Q: The target is an HPr domain-containing protein from Planctomycetota, with this sequence: MNQEALNQEALNQEALNQAALNQAALNQAALNQAGVTGDTLSREVVVSNRHGLHARPAALLTREARRWQSRIELVAAAQRVDGKSILDVLTLAAEAGTRLVVEATGPDAQAALEAIGSLFDRRFDEHDEPSEPNDS

The starting design is a 65-residue minibinder: SNIAAFVVRIFLGMKDEDEIKKILEMAKPEYKELLKRKGIKATDEEVDAFFDMIFLTIVAVNKNQ

Where do the two meet?

A: Every structure and outcome here is a computed prediction, with no laboratory measurement behind it. The binder lays its first two helices on a mostly helical site. There the target offers nonpolar surface at A55, A59, I86, L87 and L90, a hydroxyl at S85, and positive charges at R56, R63 and R66.

Q: Binder E19 forms a salt bridge with target R56. Binder E30 pairs with R66 and hydrogen-bonds to S85 and the backbone of I86 and L87. What happens with E19W and E30D together?

A: Predicted binding is far weaker, and the starting design stays. The variant cannot be placed reliably on the target, so its contacts are unknown. Removing one carboxylate and pulling back another may loosen two anchors at once.

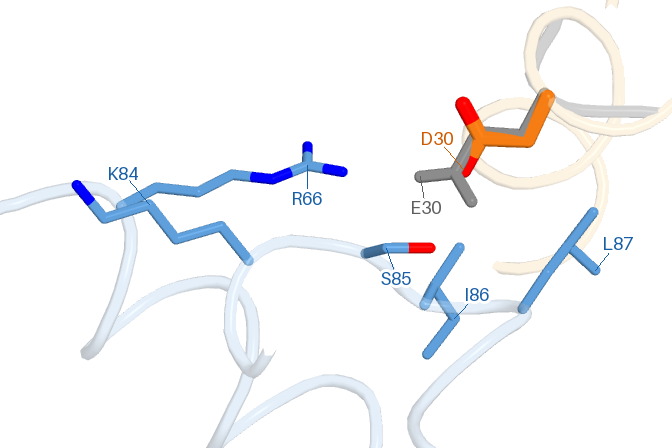
E30D overlaid on the earlier pose, with the old side chain gray, the new one orange, and target R66, K84, S85, I86 and L87 blue. Each close-up shows one of several predicted models, with close polar atoms joined by dashes; only those that persist from model to model count as bonds in the text.

Q: Binder K22 only grazes target R63. What does K22E do?

A: It is expected to enhance affinity, making this the best design so far. E22 forms a salt bridge with R63, and the likely benefit is that attraction replaces repulsion between like charges.

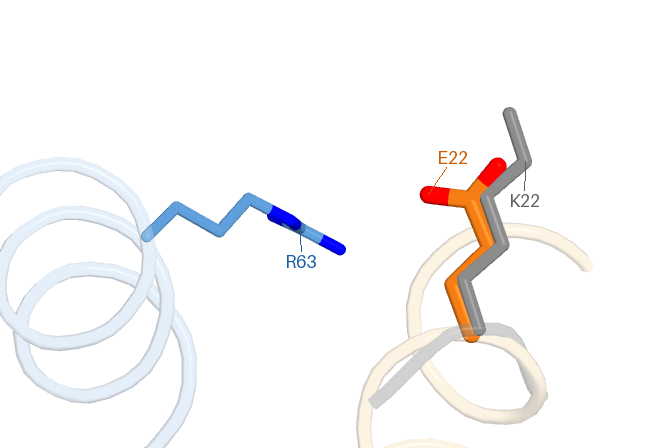
K22E beside target R63, with the old binder overlaid on the new pose.

Q: Binder I10 rests against target L90 and shares a backbone hydrogen bond with A55. How about I10N?

A: Predicted binding is stronger, and N10 is carried forward. It keeps both contacts, while binder F6 now also meets L90. The polar side chain may let its neighbours settle differently, though its own contacts do not explain the gain.

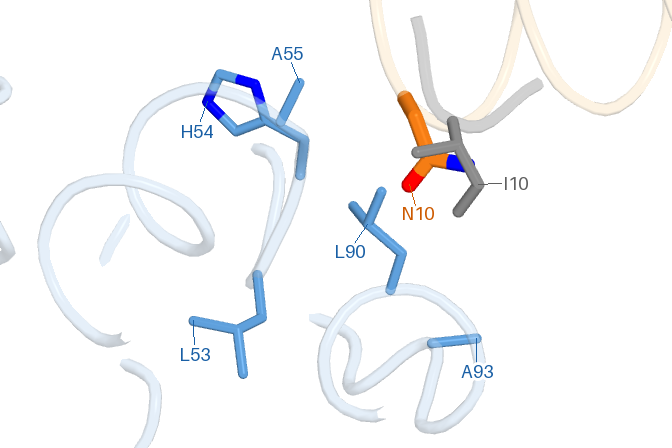
I10N among target L53, H54, A55, L90 and A93.

Q: Binder R9 brushes target H54 and A93, while binder M26 lies across A59, T62, R63 and I86. What of R9K with M26E?

A: The pair is predicted to be deleterious and is dropped. K9 touches A93 and E26 forms a salt bridge with R63, but the methionine's packing is gone, the binder shifts, and its A27 leaves target L87. A new charge pair may be poor compensation for that packing, although neither substitution is tested alone.

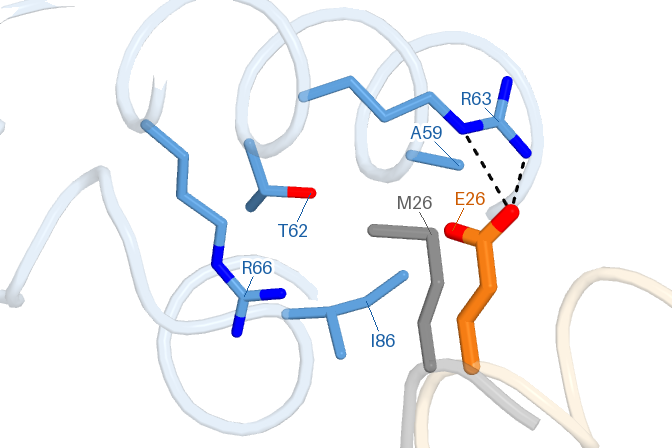
M26E with target A59, T62, R63, R66 and I86.

Q: Binder F11 sits against target A55. How does F11L fare?

A: It is expected to reduce affinity sharply, so F11 stays. Leucine still reaches A55, but the binder moves: its F6 picks up target T91, and its N10 loses the backbone hydrogen bond to A55. The aromatic ring probably holds the first helix where that bond can form.

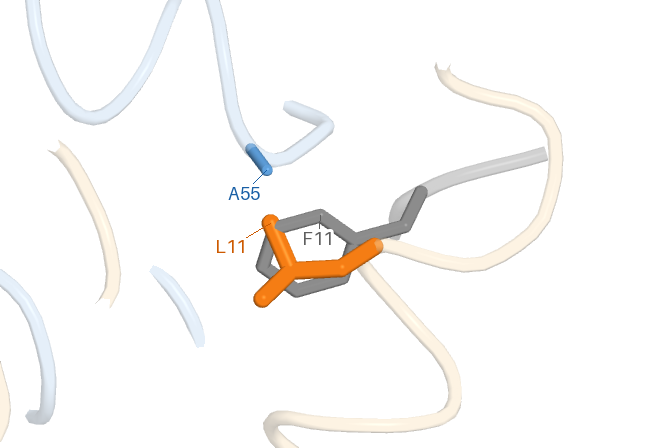
F11L next to target A55.

Q: Suppose E19W is combined with Y31L. Binder E19 pairs with target R56, and binder Y31 leans on L87.

A: Predicted binding is weaker than for the best design so far, and neither is kept. W19 spreads over target R56, A59, L60 and R63, and binder M14 gains contact with R56, but the salt bridge disappears. L31 touches target A15 instead of L87. Either loss could be responsible, and the added packing does not appear to make up for it.

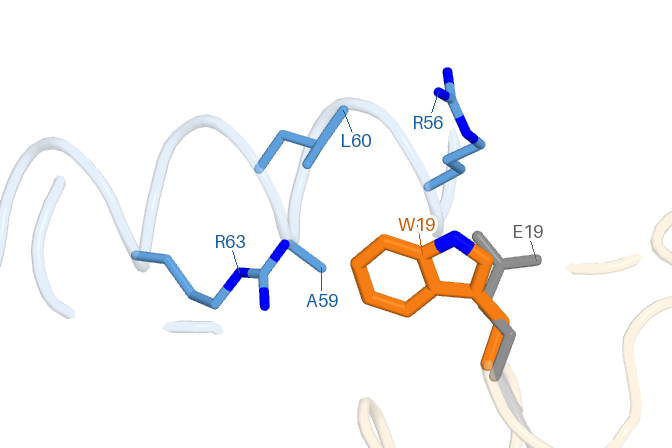
E19W with target R56, A59, L60 and R63, shown in the new pose.

Q: And E30D alone, at the glutamate that engages target R66, S85 and the backbone of I86 and L87?

A: That is predicted to be harmful, so E30 remains. Aspartate retains the bonds to R66, S85 and the I86 backbone, but loses the one to the L87 backbone, and the binder repositions. The charge is unchanged, which suggests that glutamate's extra methylene supplies useful reach.

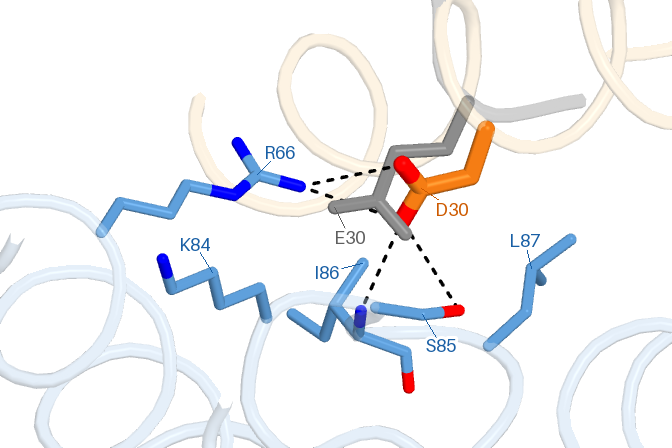
E30D with target R66, K84, S85, I86 and L87, shown in the new pose.

Q: Binder K15, in the loop between the first two helices, has no lasting contact with the target. Does K15S matter?

A: It is predicted to be neutral and is not adopted. Serine finds no stable partner either, which probably explains why so little changes.

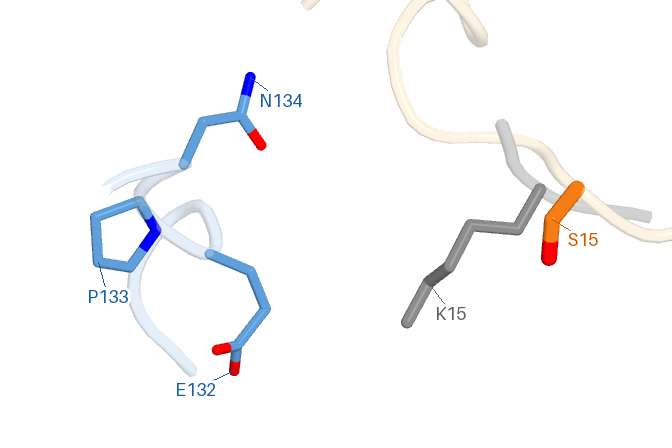
K15S with target E132, P133 and N134.

Q: Binder I3, in the first helix, also lacks a consistent target contact. What follows from I3F?

A: This substitution is predicted to be beneficial and joins the best design so far. F3 settles against target L87, and binder M14 gains contact with R56. The larger ring plausibly spans a gap to nonpolar surface that isoleucine cannot reach.

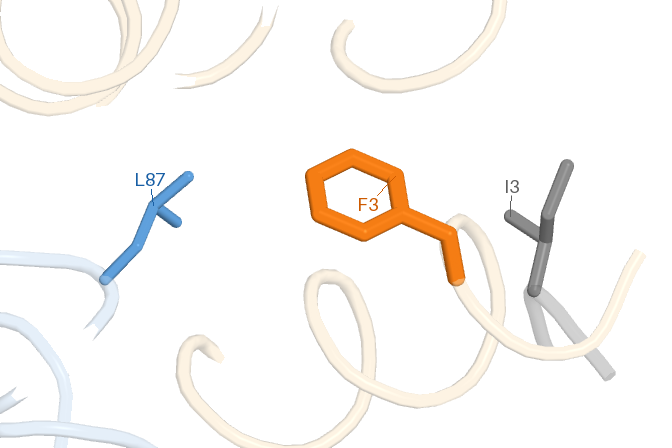
I3F beside target L87, shown in the new pose.

Q: What if E30V replaces the glutamate bonded to target R66, S85 and the nearby backbone?

A: Predicted binding weakens, and the glutamate is retained. Valine still touches S85 and L87, but the salt bridge and hydrogen bonds vanish and the binder sits differently. Nonpolar contact seems unable to stand in for a carboxylate here.

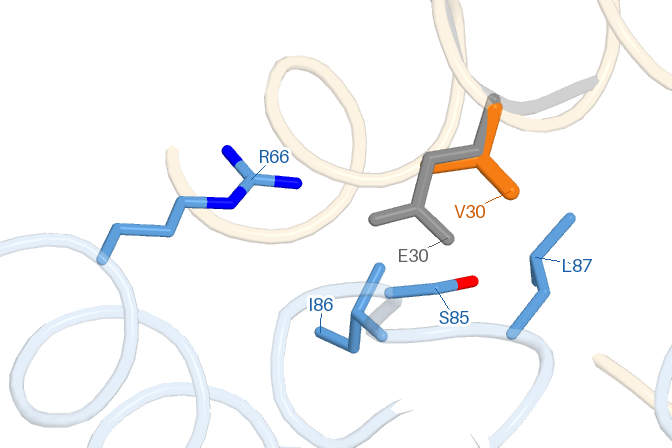
E30V with target R66, S85, I86 and L87, shown in the new pose.

Q: Binder F3 now rests on target L87, and E30 has its usual polar network. How does a design with F3L and E30D compare?

A: It is expected to reduce affinity greatly and is set aside. L3 has no stable hold on the target. D30 keeps the S85 hydrogen bond and touches L87, but loses the R66 salt bridge and the backbone bonds. The binder shifts, and its A27 also leaves L87. Weakening several contacts around that leucine may compound the damage.

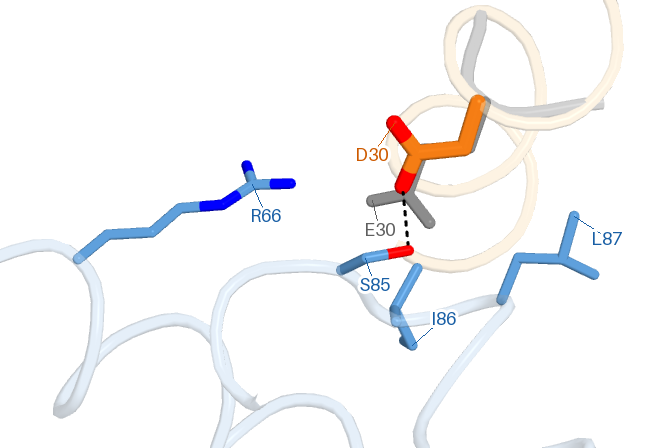
E30D with target R66, S85, I86 and L87, shown in the new pose.

Q: Binder M26 covers target A59, T62, R63 and I86. What does the bulkier M26W give?

A: Weaker predicted binding, so methionine stays. Tryptophan lies against T62, R63 and R66, giving up A59 and I86. Binder I23 gains target R56, while binder A27 loses L87. The rigid ring probably fits poorly where a flexible chain can nestle.

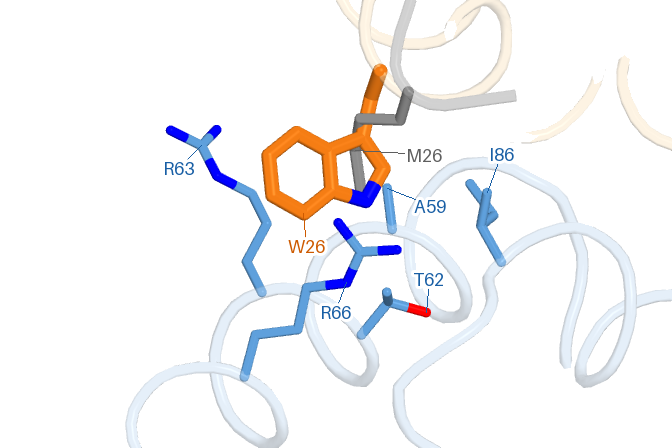
M26W among target A59, T62, R63, R66 and I86.

Q: In the second helix, binder A27 touches target L87, and binder L34 has no regular partner. What about A27I with L34R?

A: Together they are predicted to be helpful, and both enter the best design so far. I27 contacts I86 as well as L87, while R34 lies along L87 and forms a salt bridge with target D88. Fuller packing or the charge pair could account for the gain, and this design alone cannot separate them.

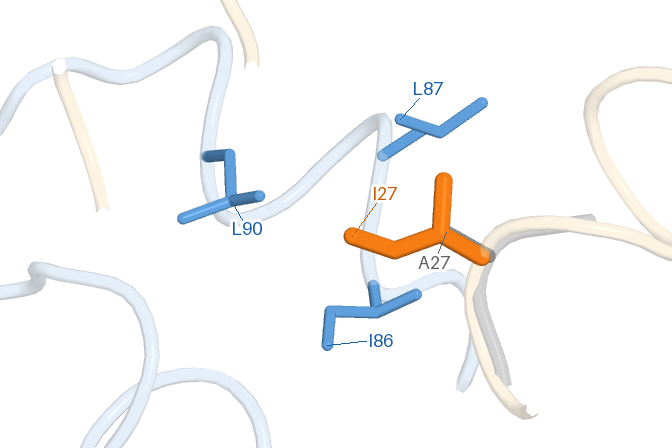
A27I with target I86, L87 and L90.

Q: In that design, binder R9 makes no persistent target contact. What is the effect of R9A?

A: It is predicted to be harmless but no improvement, so R9 is kept. Alanine does not engage the target either, suggesting that this side chain contributes little to the interface.

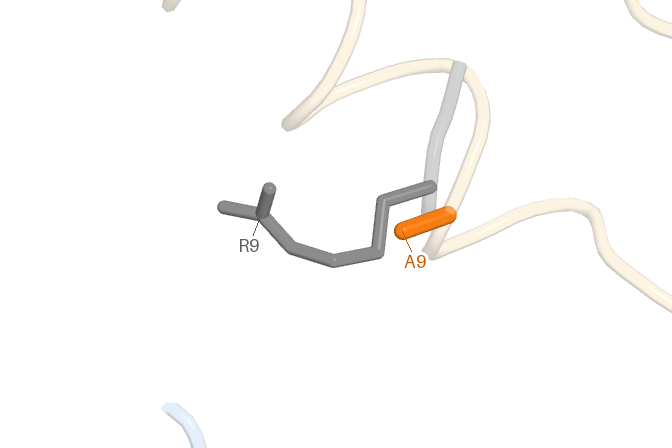
R9A, with no target residue close enough to be drawn.

Q: Take M26W together with Y31M. Binder M26 still meets target A59, T62, R63 and I86, while Y31 only skims L87.

A: The combination is expected to reduce affinity and is not carried forward. W26 touches T62, R63 and I86 but misses A59, binder I23 gains R56, and M31 remains marginal at L87. Both tryptophan designs lose A59, which points to a poor fit at position 26.

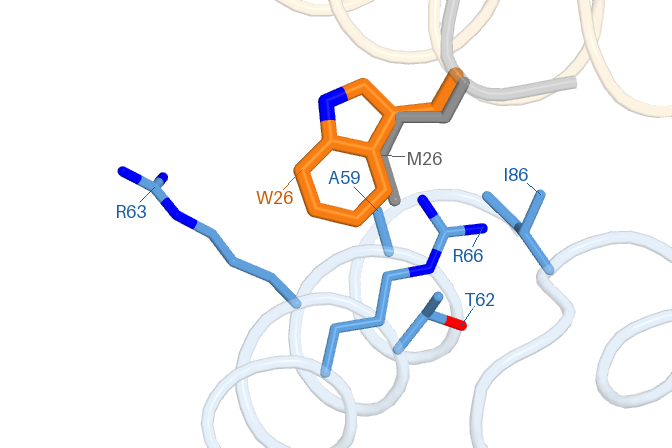
M26W beside target A59, T62, R63, R66 and I86.

Q: How about M26L at that same patch, along with R34G, which removes the arginine contacting target L87 and D88?

A: Predicted binding is about the same, leaving the best design so far unchanged. L26 keeps A59, R63 and I86, though not T62, and G34 makes no lasting contact. Leucine seems an adequate replacement and the D88 salt bridge dispensable, although opposing effects could be cancelling.

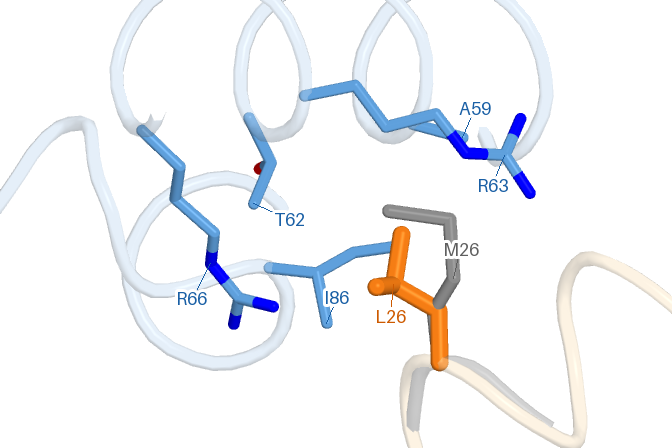
M26L with target A59, T62, R63, R66 and I86, shown in the new pose.

Q: And R34I by itself, where the arginine lies on target L87 and pairs with D88?

A: It is predicted to be neutral, and R34 stays. Isoleucine loses the salt bridge and only brushes L87. Since that costs so little, A27I is the likelier source of the earlier joint gain.

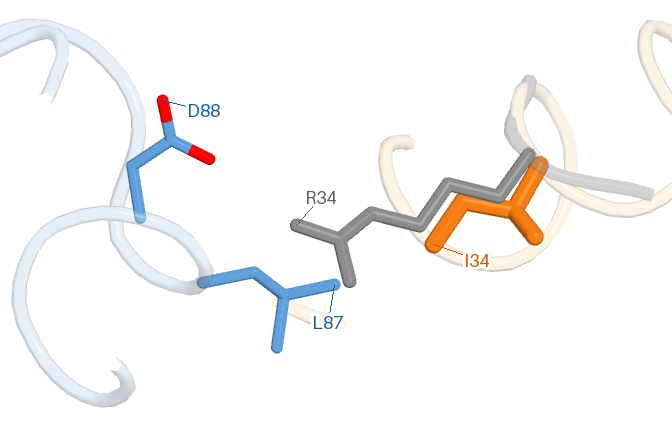
R34I beside target L87 and D88.

Q: Which design comes out best overall?

A: The one carrying I3F, I10N, K22E, A27I and L34R. Its predicted binding is far stronger than the starting design's, and its interface is modelled with confidence. Its sequence is: SNFAAFVVRNFLGMKDEDEIKEILEMIKPEYKERLKRKGIKATDEEVDAFFDMIFLTIVAVNKNQ

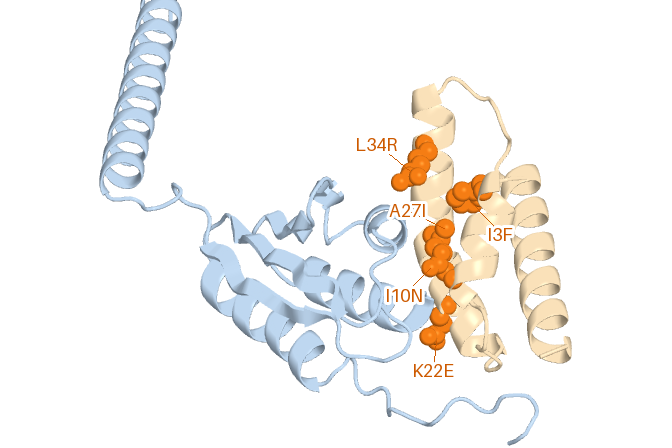
The whole final complex, with the target pale blue, the binder pale orange, and side chains that differ from the start as orange spheres.

Q: So what does this target want from a binder?

A: The predictions favor nonpolar cover for target I86 and L87, with phenylalanine at binder position 3 and probably isoleucine at 27. Position 26 suits a medium-sized hydrophobic chain, methionine or leucine, that reaches both A59 and I86. Near target A55 and L90, they favor aromatic F11 and the backbone-bonded N10, while binder F6 and I23 supply further packing.

Glutamates suit the target's arginines. Binder E30 has the best support, since it reaches R66, S85 and the adjoining backbone together. E19 pairs with R56, though it is only ever changed alongside another residue. Glutamate is also favored over lysine at 22, even though its R63 salt bridge is not among the final design's contacts.

Binder positions 9, 15 and 34 appear tolerant. The predictions argue against shortening E30 or making it nonpolar, against leucine at 11 and tryptophan at 26, and, less certainly, against glutamate at 26 or tryptophan at 19.